The target is a bacterial HPr domain-containing protein.

Target sequence: MKTLVIKLDTINDVKNFVNIVSKYDFDMDLMSGRYAVDAKSIMGIFSLDLAKPIKMEIYSDDCPDLMSEIQPFVSEA

Starting minibinder sequence: SLLSKSKKELLEIIKKGHAKGFKKENPNLVKELAIMVLIKKGYLSKKEVKEIQGDQYPEDFNESTAKKIDEFLKAYLQ

Computed backbone of the complex, before any changes:
């Protein structure tokens, strides 16, 4: 399992992010505050507070292509 | 376009998890888009939305979700 922090600033960011993560068959979760949602679910993402950084949990130890593709969304503390 | 489809066509897309012109790899995406269009067009009551979503989403999505749906559809389908 890998973890990182992302930021989805615009609705277009959400669109691009979901299109990327939906290509992979392993599970991924997004967490913010008390909410945890499926990273592949647009309506799940909309239930989160997008003004705040989002914790991402990736249930794969070997996902270099995914890590490369999501770099534009990665937030550094 | 999904926005031009009838209620019956949208419900069939939700049931199949597939529509022509969409990647078969993203069945959840096409289902969620169809649900969003049904909600935007006012084709579904709150009870019908709950029945379609089942256990996948919390019943008490906040009231701002409808606004986010409209904004997303404008960005995605235009």
């Amino acid at each position: 399992m890998k973890t990182l922090v992302i930021k989805l600033d615009t609705i277009n960011d959400v669109k691009n992010f979901v299109n990327i993560v939906s290509k992979y068959d392993f599970d991924m979760d997004l967490m913010s505050g008390r909410y945890a949602v499926d990273a592949k679910s647009i309506m799940g993402i909309f239930s989160l507070d997008l003004a705040k950084p989002i914790k991402m949990e990736i249930y794969s130890d070997d996902c270099p292509d995914l890590m490369s593709e999501i770099q534009p969304f990665v937030s550094e503390a | 376009s999904l926005l031009s489809k009838s209620k019956k066509e949208l419900l069939e897309i939700i049931k199949k998890g597939h529509a022509k012109g969409f990647k078969k790899e993203n069945p959840n995406l096409v289902k969620e888009l169809a649900i969003m269009v049904l909600i935007k067009k006012g084709y579904l009551s709150k009870k019908e939305v709950k029945e379609i979503q089942g256990d996948q989403y919390p019943e008490d999505f906040n009231e701002s979700t409808a606004k986010k749906i409209d904004e997303f559809l404008k960005a995605y389908l235009q």

All structures here, and all judgments of whether binding rises, falls or holds, are computed rather than measured.

Round 1 makes K24G/E25Y/Q53M/D60N in the binder, and the result scores above the start, becoming the parent sequence. In helix 3, M53 packs against target M43, which the glutamine only grazed, and loop residue N60 gains a contact with target Y35. G24 and Y25 make no lasting contact. Better burial of the target's methionine is a plausible contributor, though the four substitutions cannot be separated.

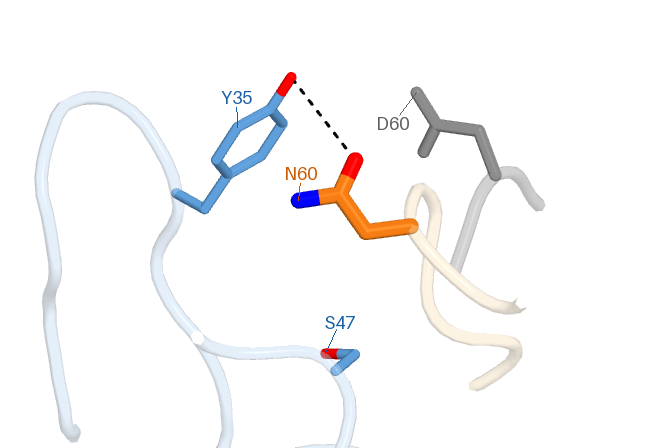
D60N near target Y35 and S47, with the old binder laid onto the new pose, the old side chain gray, the new one orange and target residues blue. Only one of the repeated predictions is pictured each time, with dashes for its possible hydrogen bonds; the text counts only contacts that most of the models share.

In round 2, M53V/K68W/E71D/Y76L is expected to reduce affinity sharply. In the parent, M53 lies against target M43, K68 against target F46, and Y76 against target K15 and N19. The variant cannot be placed reliably on the target, so I can only suspect that valine falls short or that tryptophan crowds its site.

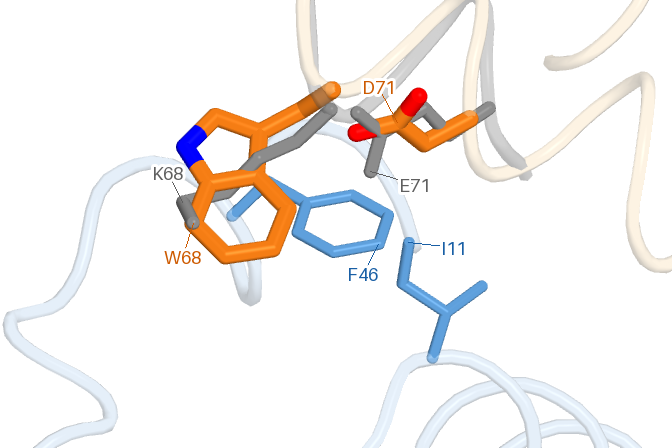
K68W and E71D beside target I11 and F46.

Round 3, L29M/E32T/I35L/P58W, scores far below the parent sequence. E32, in helix 2, normally hydrogen bonds to target S41 and the backbone of I42 and M43, while the other three residues supply nonpolar packing nearby. No credible complex emerges. Threonine probably lacks the reach and charge to replace a carboxylate at those backbone amides, but any of the four could be at fault.

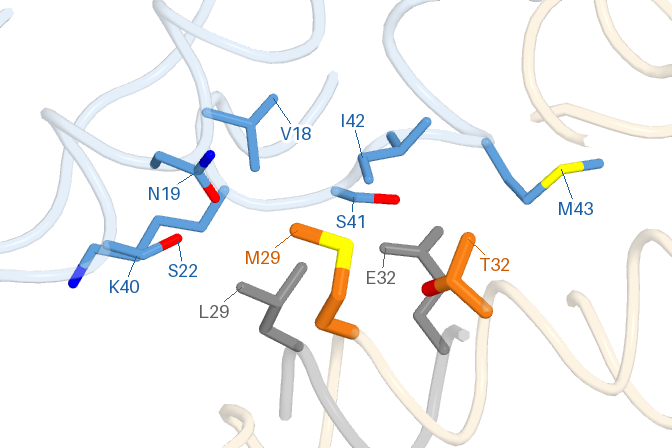
E32T and L29M with target V18, S41, I42 and M43.

With L29F/E59D/K68R/F72L, the round 4 design is expected to be a much weaker binder. The parent's L29 covers target V18 and I42, and its F72, in helix 4, sits among target I11, V14, K15, I42 and F46. Reshaping both may spoil this hydrophobic fit, though the variant's placement is too uncertain to show it.

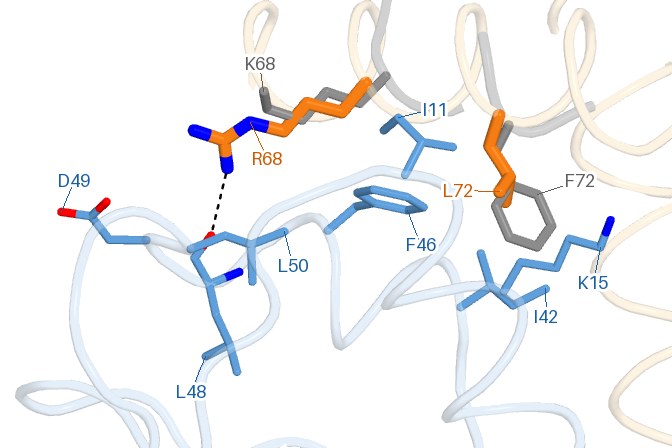
F72L and K68R among target I11, K15, I42, F46 and L50.

Round 5 tries E51K/K68R, which scores level with the parent and is not kept. Position 51 stays off the interface. Where K68 simply rested on target F46, the arginine also reaches L50 and hydrogen bonds to the target backbone at F46 and L48. Losses elsewhere, including the bond from binder Y76 to target N19, may cancel the gain.

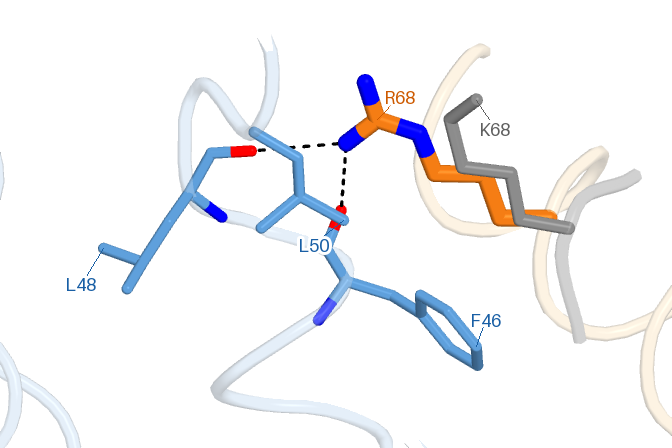
K68R with target F46, L48 and L50.

In round 6, I14V/I39L/Q56R/K68R is expected to enhance affinity and is carried forward. R68 again offers its guanidinium to the target's backbone carbonyls, and now also touches target I11. Loop residue R56 begins to approach target D38 and S41, and binder T65 gains a hydrogen bond to target S47. V14 and L39 have no stable partner on the target. Since K68R brought no net gain in round 5, its companions probably matter.

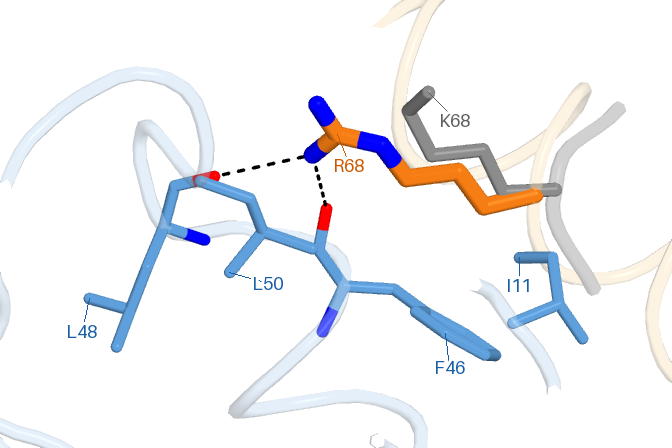
K68R with target I11, F46, L48 and L50.

Round 7, M36L/I69M/E71M/F72Y, scores below the parent sequence. L36 retains target I42 and M43, M69 adds target F46, M71 settles onto target I11, and Y72 adds target V14. These contacts do not explain the decline, although burying a tyrosine hydroxyl in a largely nonpolar site could be costly.

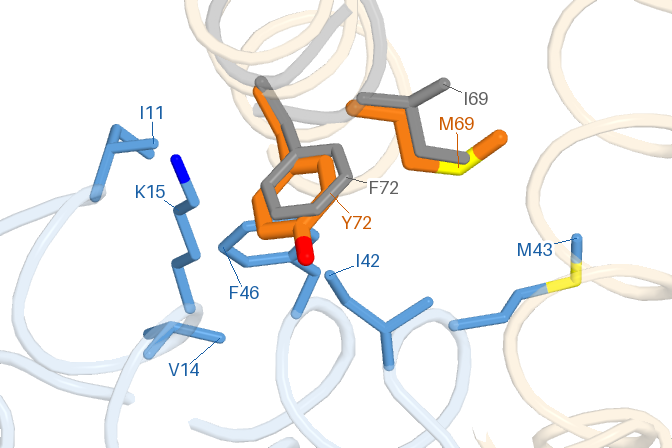
F72Y and I69M against target I11, V14, K15, I42, M43 and F46.

For round 8, P58G/N60D/R68H/F72Y is expected to reduce affinity greatly. In the parent's loop, P58 lies over target M43, G44 and S47, and N60 engages target Y35 and S47. Glycine may loosen that loop, and histidine is probably too short for the backbone bonds of R68, but there is no dependable model of the complex to check.

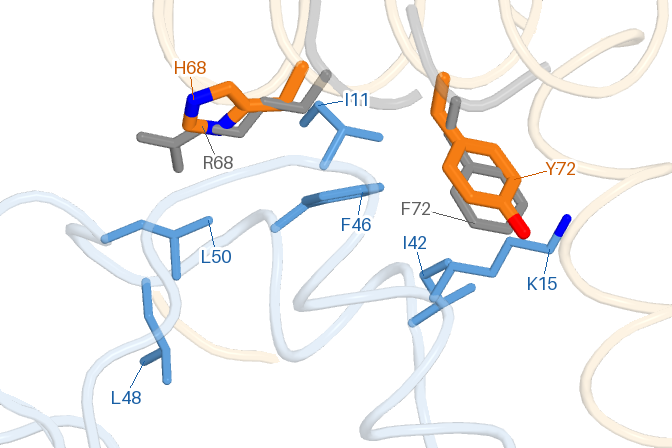
F72Y and R68H near target I11, I42, F46, L48 and L50.

Round 9 introduces P58I/R68Y/F72W/Y76F and scores far below the parent. All four original residues touch the target, three of them from helix 4, and the variant finds no convincing binding mode. Tyrosine cannot reproduce arginine's array of hydrogen bond donors, and tryptophan may overfill the site between target I11, I42 and F46.

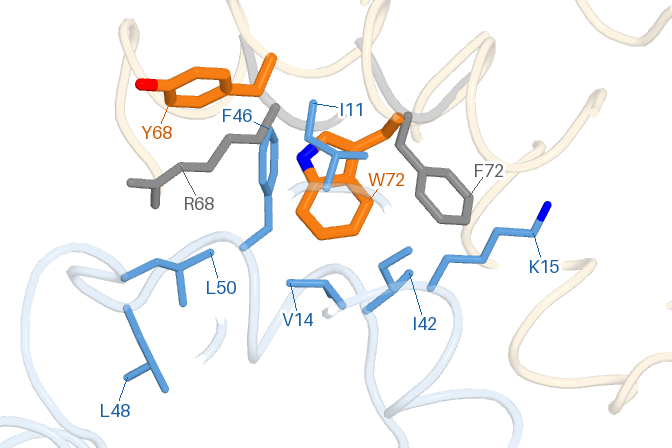
F72W and R68Y near target I11, K15, I42, F46 and L48.

Round 10 is the single substitution S4N, expected to leave affinity about unchanged. Neither residue in this N-terminal loop engages the target, and the parent stays as it is.

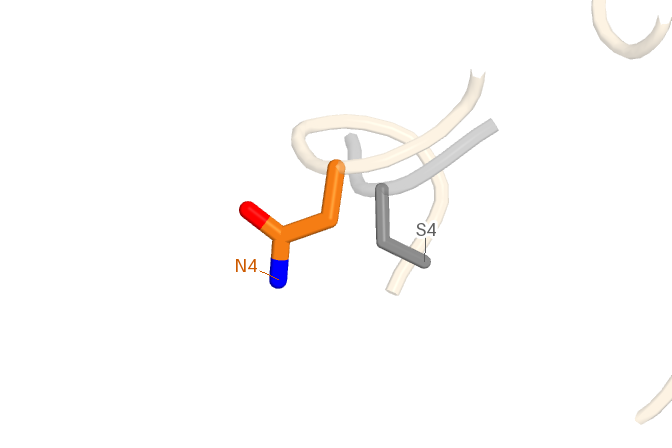
S4N, with no target residue close enough to draw.

E12D, in round 11, scores about the same as the parent sequence and is not adopted. It shortens a side chain in helix 1 while keeping its charge, away from the interface.

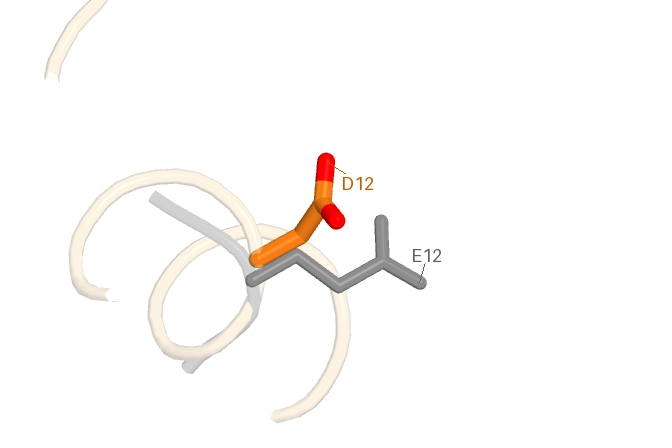
E12D, with no target residue within drawing range.

Round 12 combines E32H/R56V/S64E/R68K, and a far weaker binder is expected. R56 and S64 only brush the target in the parent, whereas E32 and R68 both hydrogen bond to its backbone. Disturbing these two anchors together seems the likeliest cause, though the variant's contacts cannot be assigned.

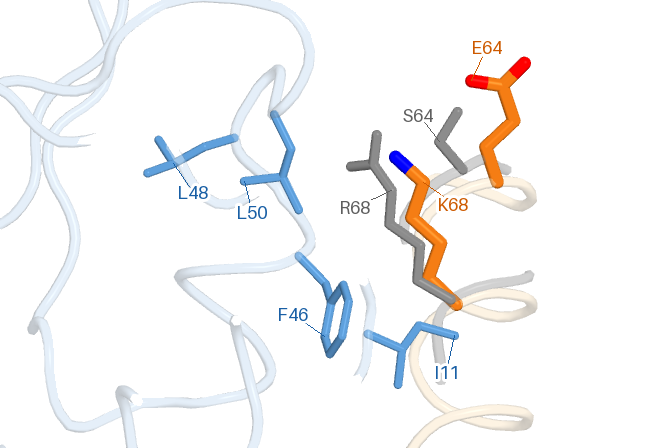
R68K and S64E beside target I11, F46, L48 and L50.

In round 13, V49L/M53A/N62Y/Y76Q scores far below the parent. V49 and N62 were marginal contacts, while M53 packed against target M43 and Y76 against target K15. Alanine would give up the packing at position 53, as valine may have in round 2, but without a trustworthy complex that remains conjecture.

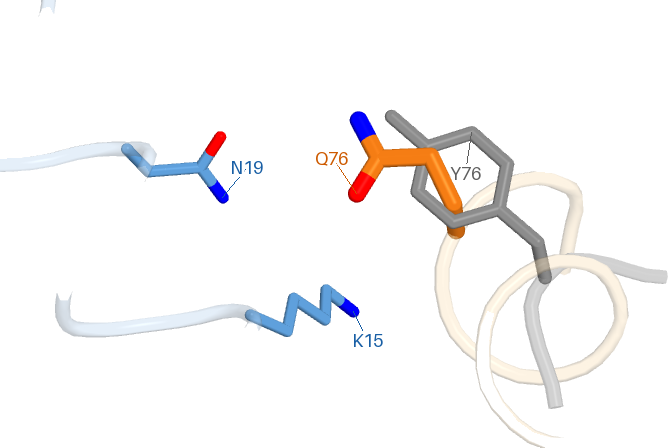
Y76Q next to target K15 and N19.

Round 14 tests M36W/F61Q, which is expected to reduce affinity. M36 in helix 2 packed against target I42 and M43, and loop residue F61 against M43; both replacements merely skim that methionine. Binder T65 and R68 also lose hydrogen bonds to target S47 and F46, respectively. A rigid indole and a polar amide apparently make a poorer socket for M43.

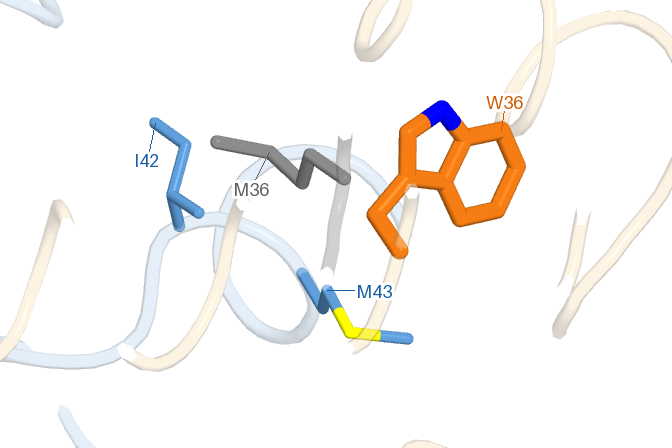
M36W with target I42 and M43.

N26A/A75E, in round 15, scores above the parent sequence and replaces it. Loop residue N26 hardly reached target S22, whereas A26 hydrogen bonds through its backbone to target N19. Nearby, binder N28 gains bonds to target S22 and the backbone of K40. E75 makes only a glancing contact with target I11. The smaller residue may let the loop settle closer, although neither substitution is tested alone.

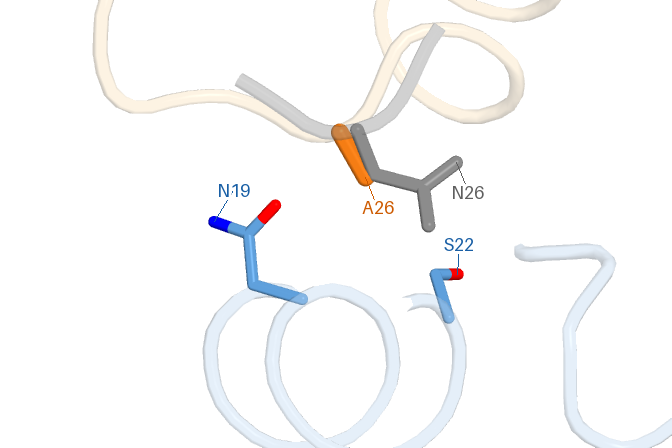
N26A near target N19 and S22, with the old binder laid onto the new pose.

Round 16 makes Y25E/I35T, with no appreciable change in expected affinity, so the parent is retained. E25 forms a salt bridge with target K15 and a hydrogen bond to N19, both of which the tyrosine only grazed. T35, however, gives up the isoleucine's packing against target M43. The polar gain and nonpolar loss may offset each other.

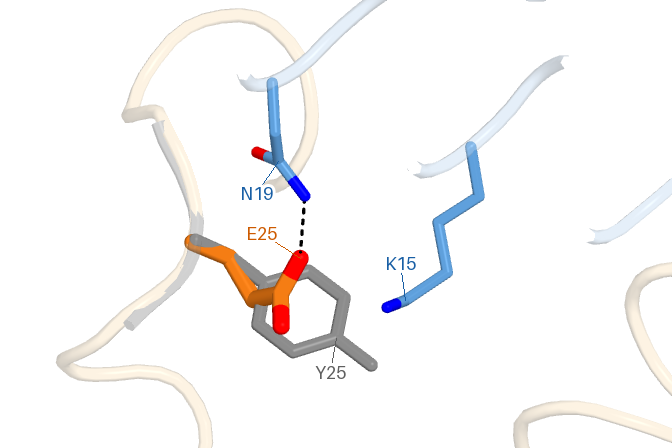
Y25E with target K15 and N19.

In round 17, Y76I is expected to give a stronger binder and joins the parent sequence. By now the tyrosine, near the end of helix 4, only brushes target N12 and K15, and isoleucine makes no persistent contact. The gain belongs to this substitution, but the contacts do not account for it.

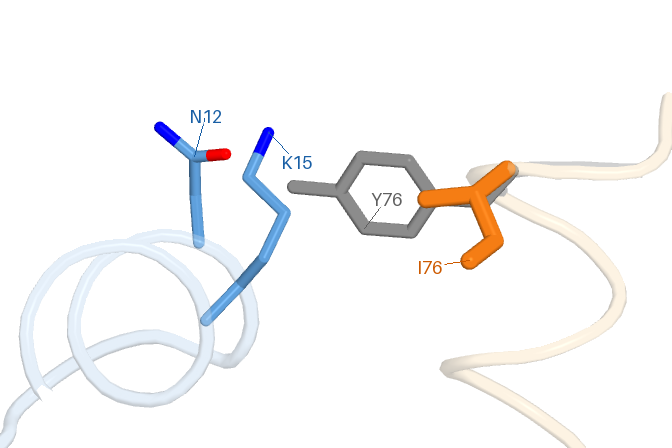
Y76I near target N12 and K15.

Round 18, E32D/E59A/F61Y/E75R, scores below the parent. D32 keeps the charge but loses the hydrogen bonds to target S41, I42 and M43, presumably because it is a methylene shorter. A salt bridge from binder R56 to target D38 also disappears. A59 gains packing on target Y35, while Y61 and R75 contact the target much as their predecessors did.

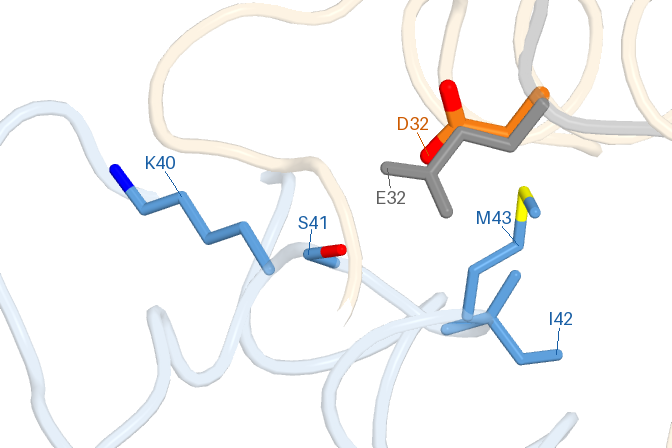
E32D with target K40, S41, I42 and M43.

The best design is that of round 17, which scores far above the start and has a confidently predicted interface. It carries I14V/K24G/E25Y/N26A/I39L/Q53M/Q56R/D60N/K68R/A75E/Y76I.

Final sequence: SLLSKSKKELLEIVKKGHAKGFKGYAPNLVKELAIMVLLKKGYLSKKEVKEIMGDRYPENFNESTAKRIDEFLKEILQ

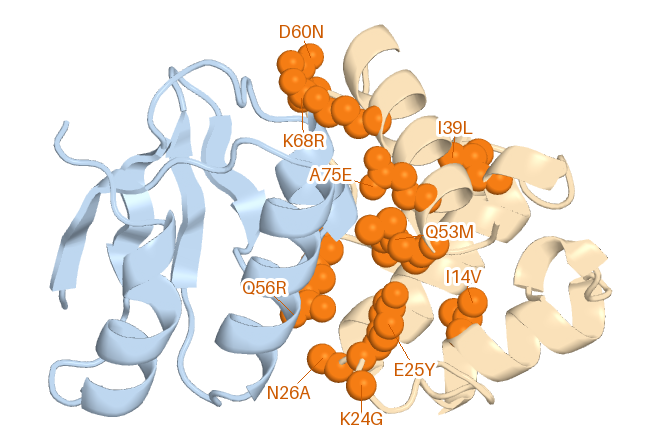
The final complex, with the target pale blue, the binder pale orange and side chains that differ from the start as orange spheres.

The predictions favor a binder that covers the target's nonpolar I11, I42, M43 and F46 with well-fitted side chains: leucine at 29, methionines at 36 and 53, proline at 58 and phenylalanine at 72. They also favor long polar side chains that reach the target backbone, glutamate at 32 and arginine at 68, although the arginine shows no clear benefit by itself. At the rim, the preferred design has a small residue at 26, asparagines at 28 and 60, an arginine at 56 facing target D38, and isoleucine in place of tyrosine at 76.

The changes to avoid, by these predictions, are replacing binder E32 or F72, even conservatively, shortening M53, removing P58, and putting bulky aromatics at 36 or 68. Each appears only alongside other substitutions, so individual blame is inferred. Extra contacts alone do not guarantee higher predicted affinity.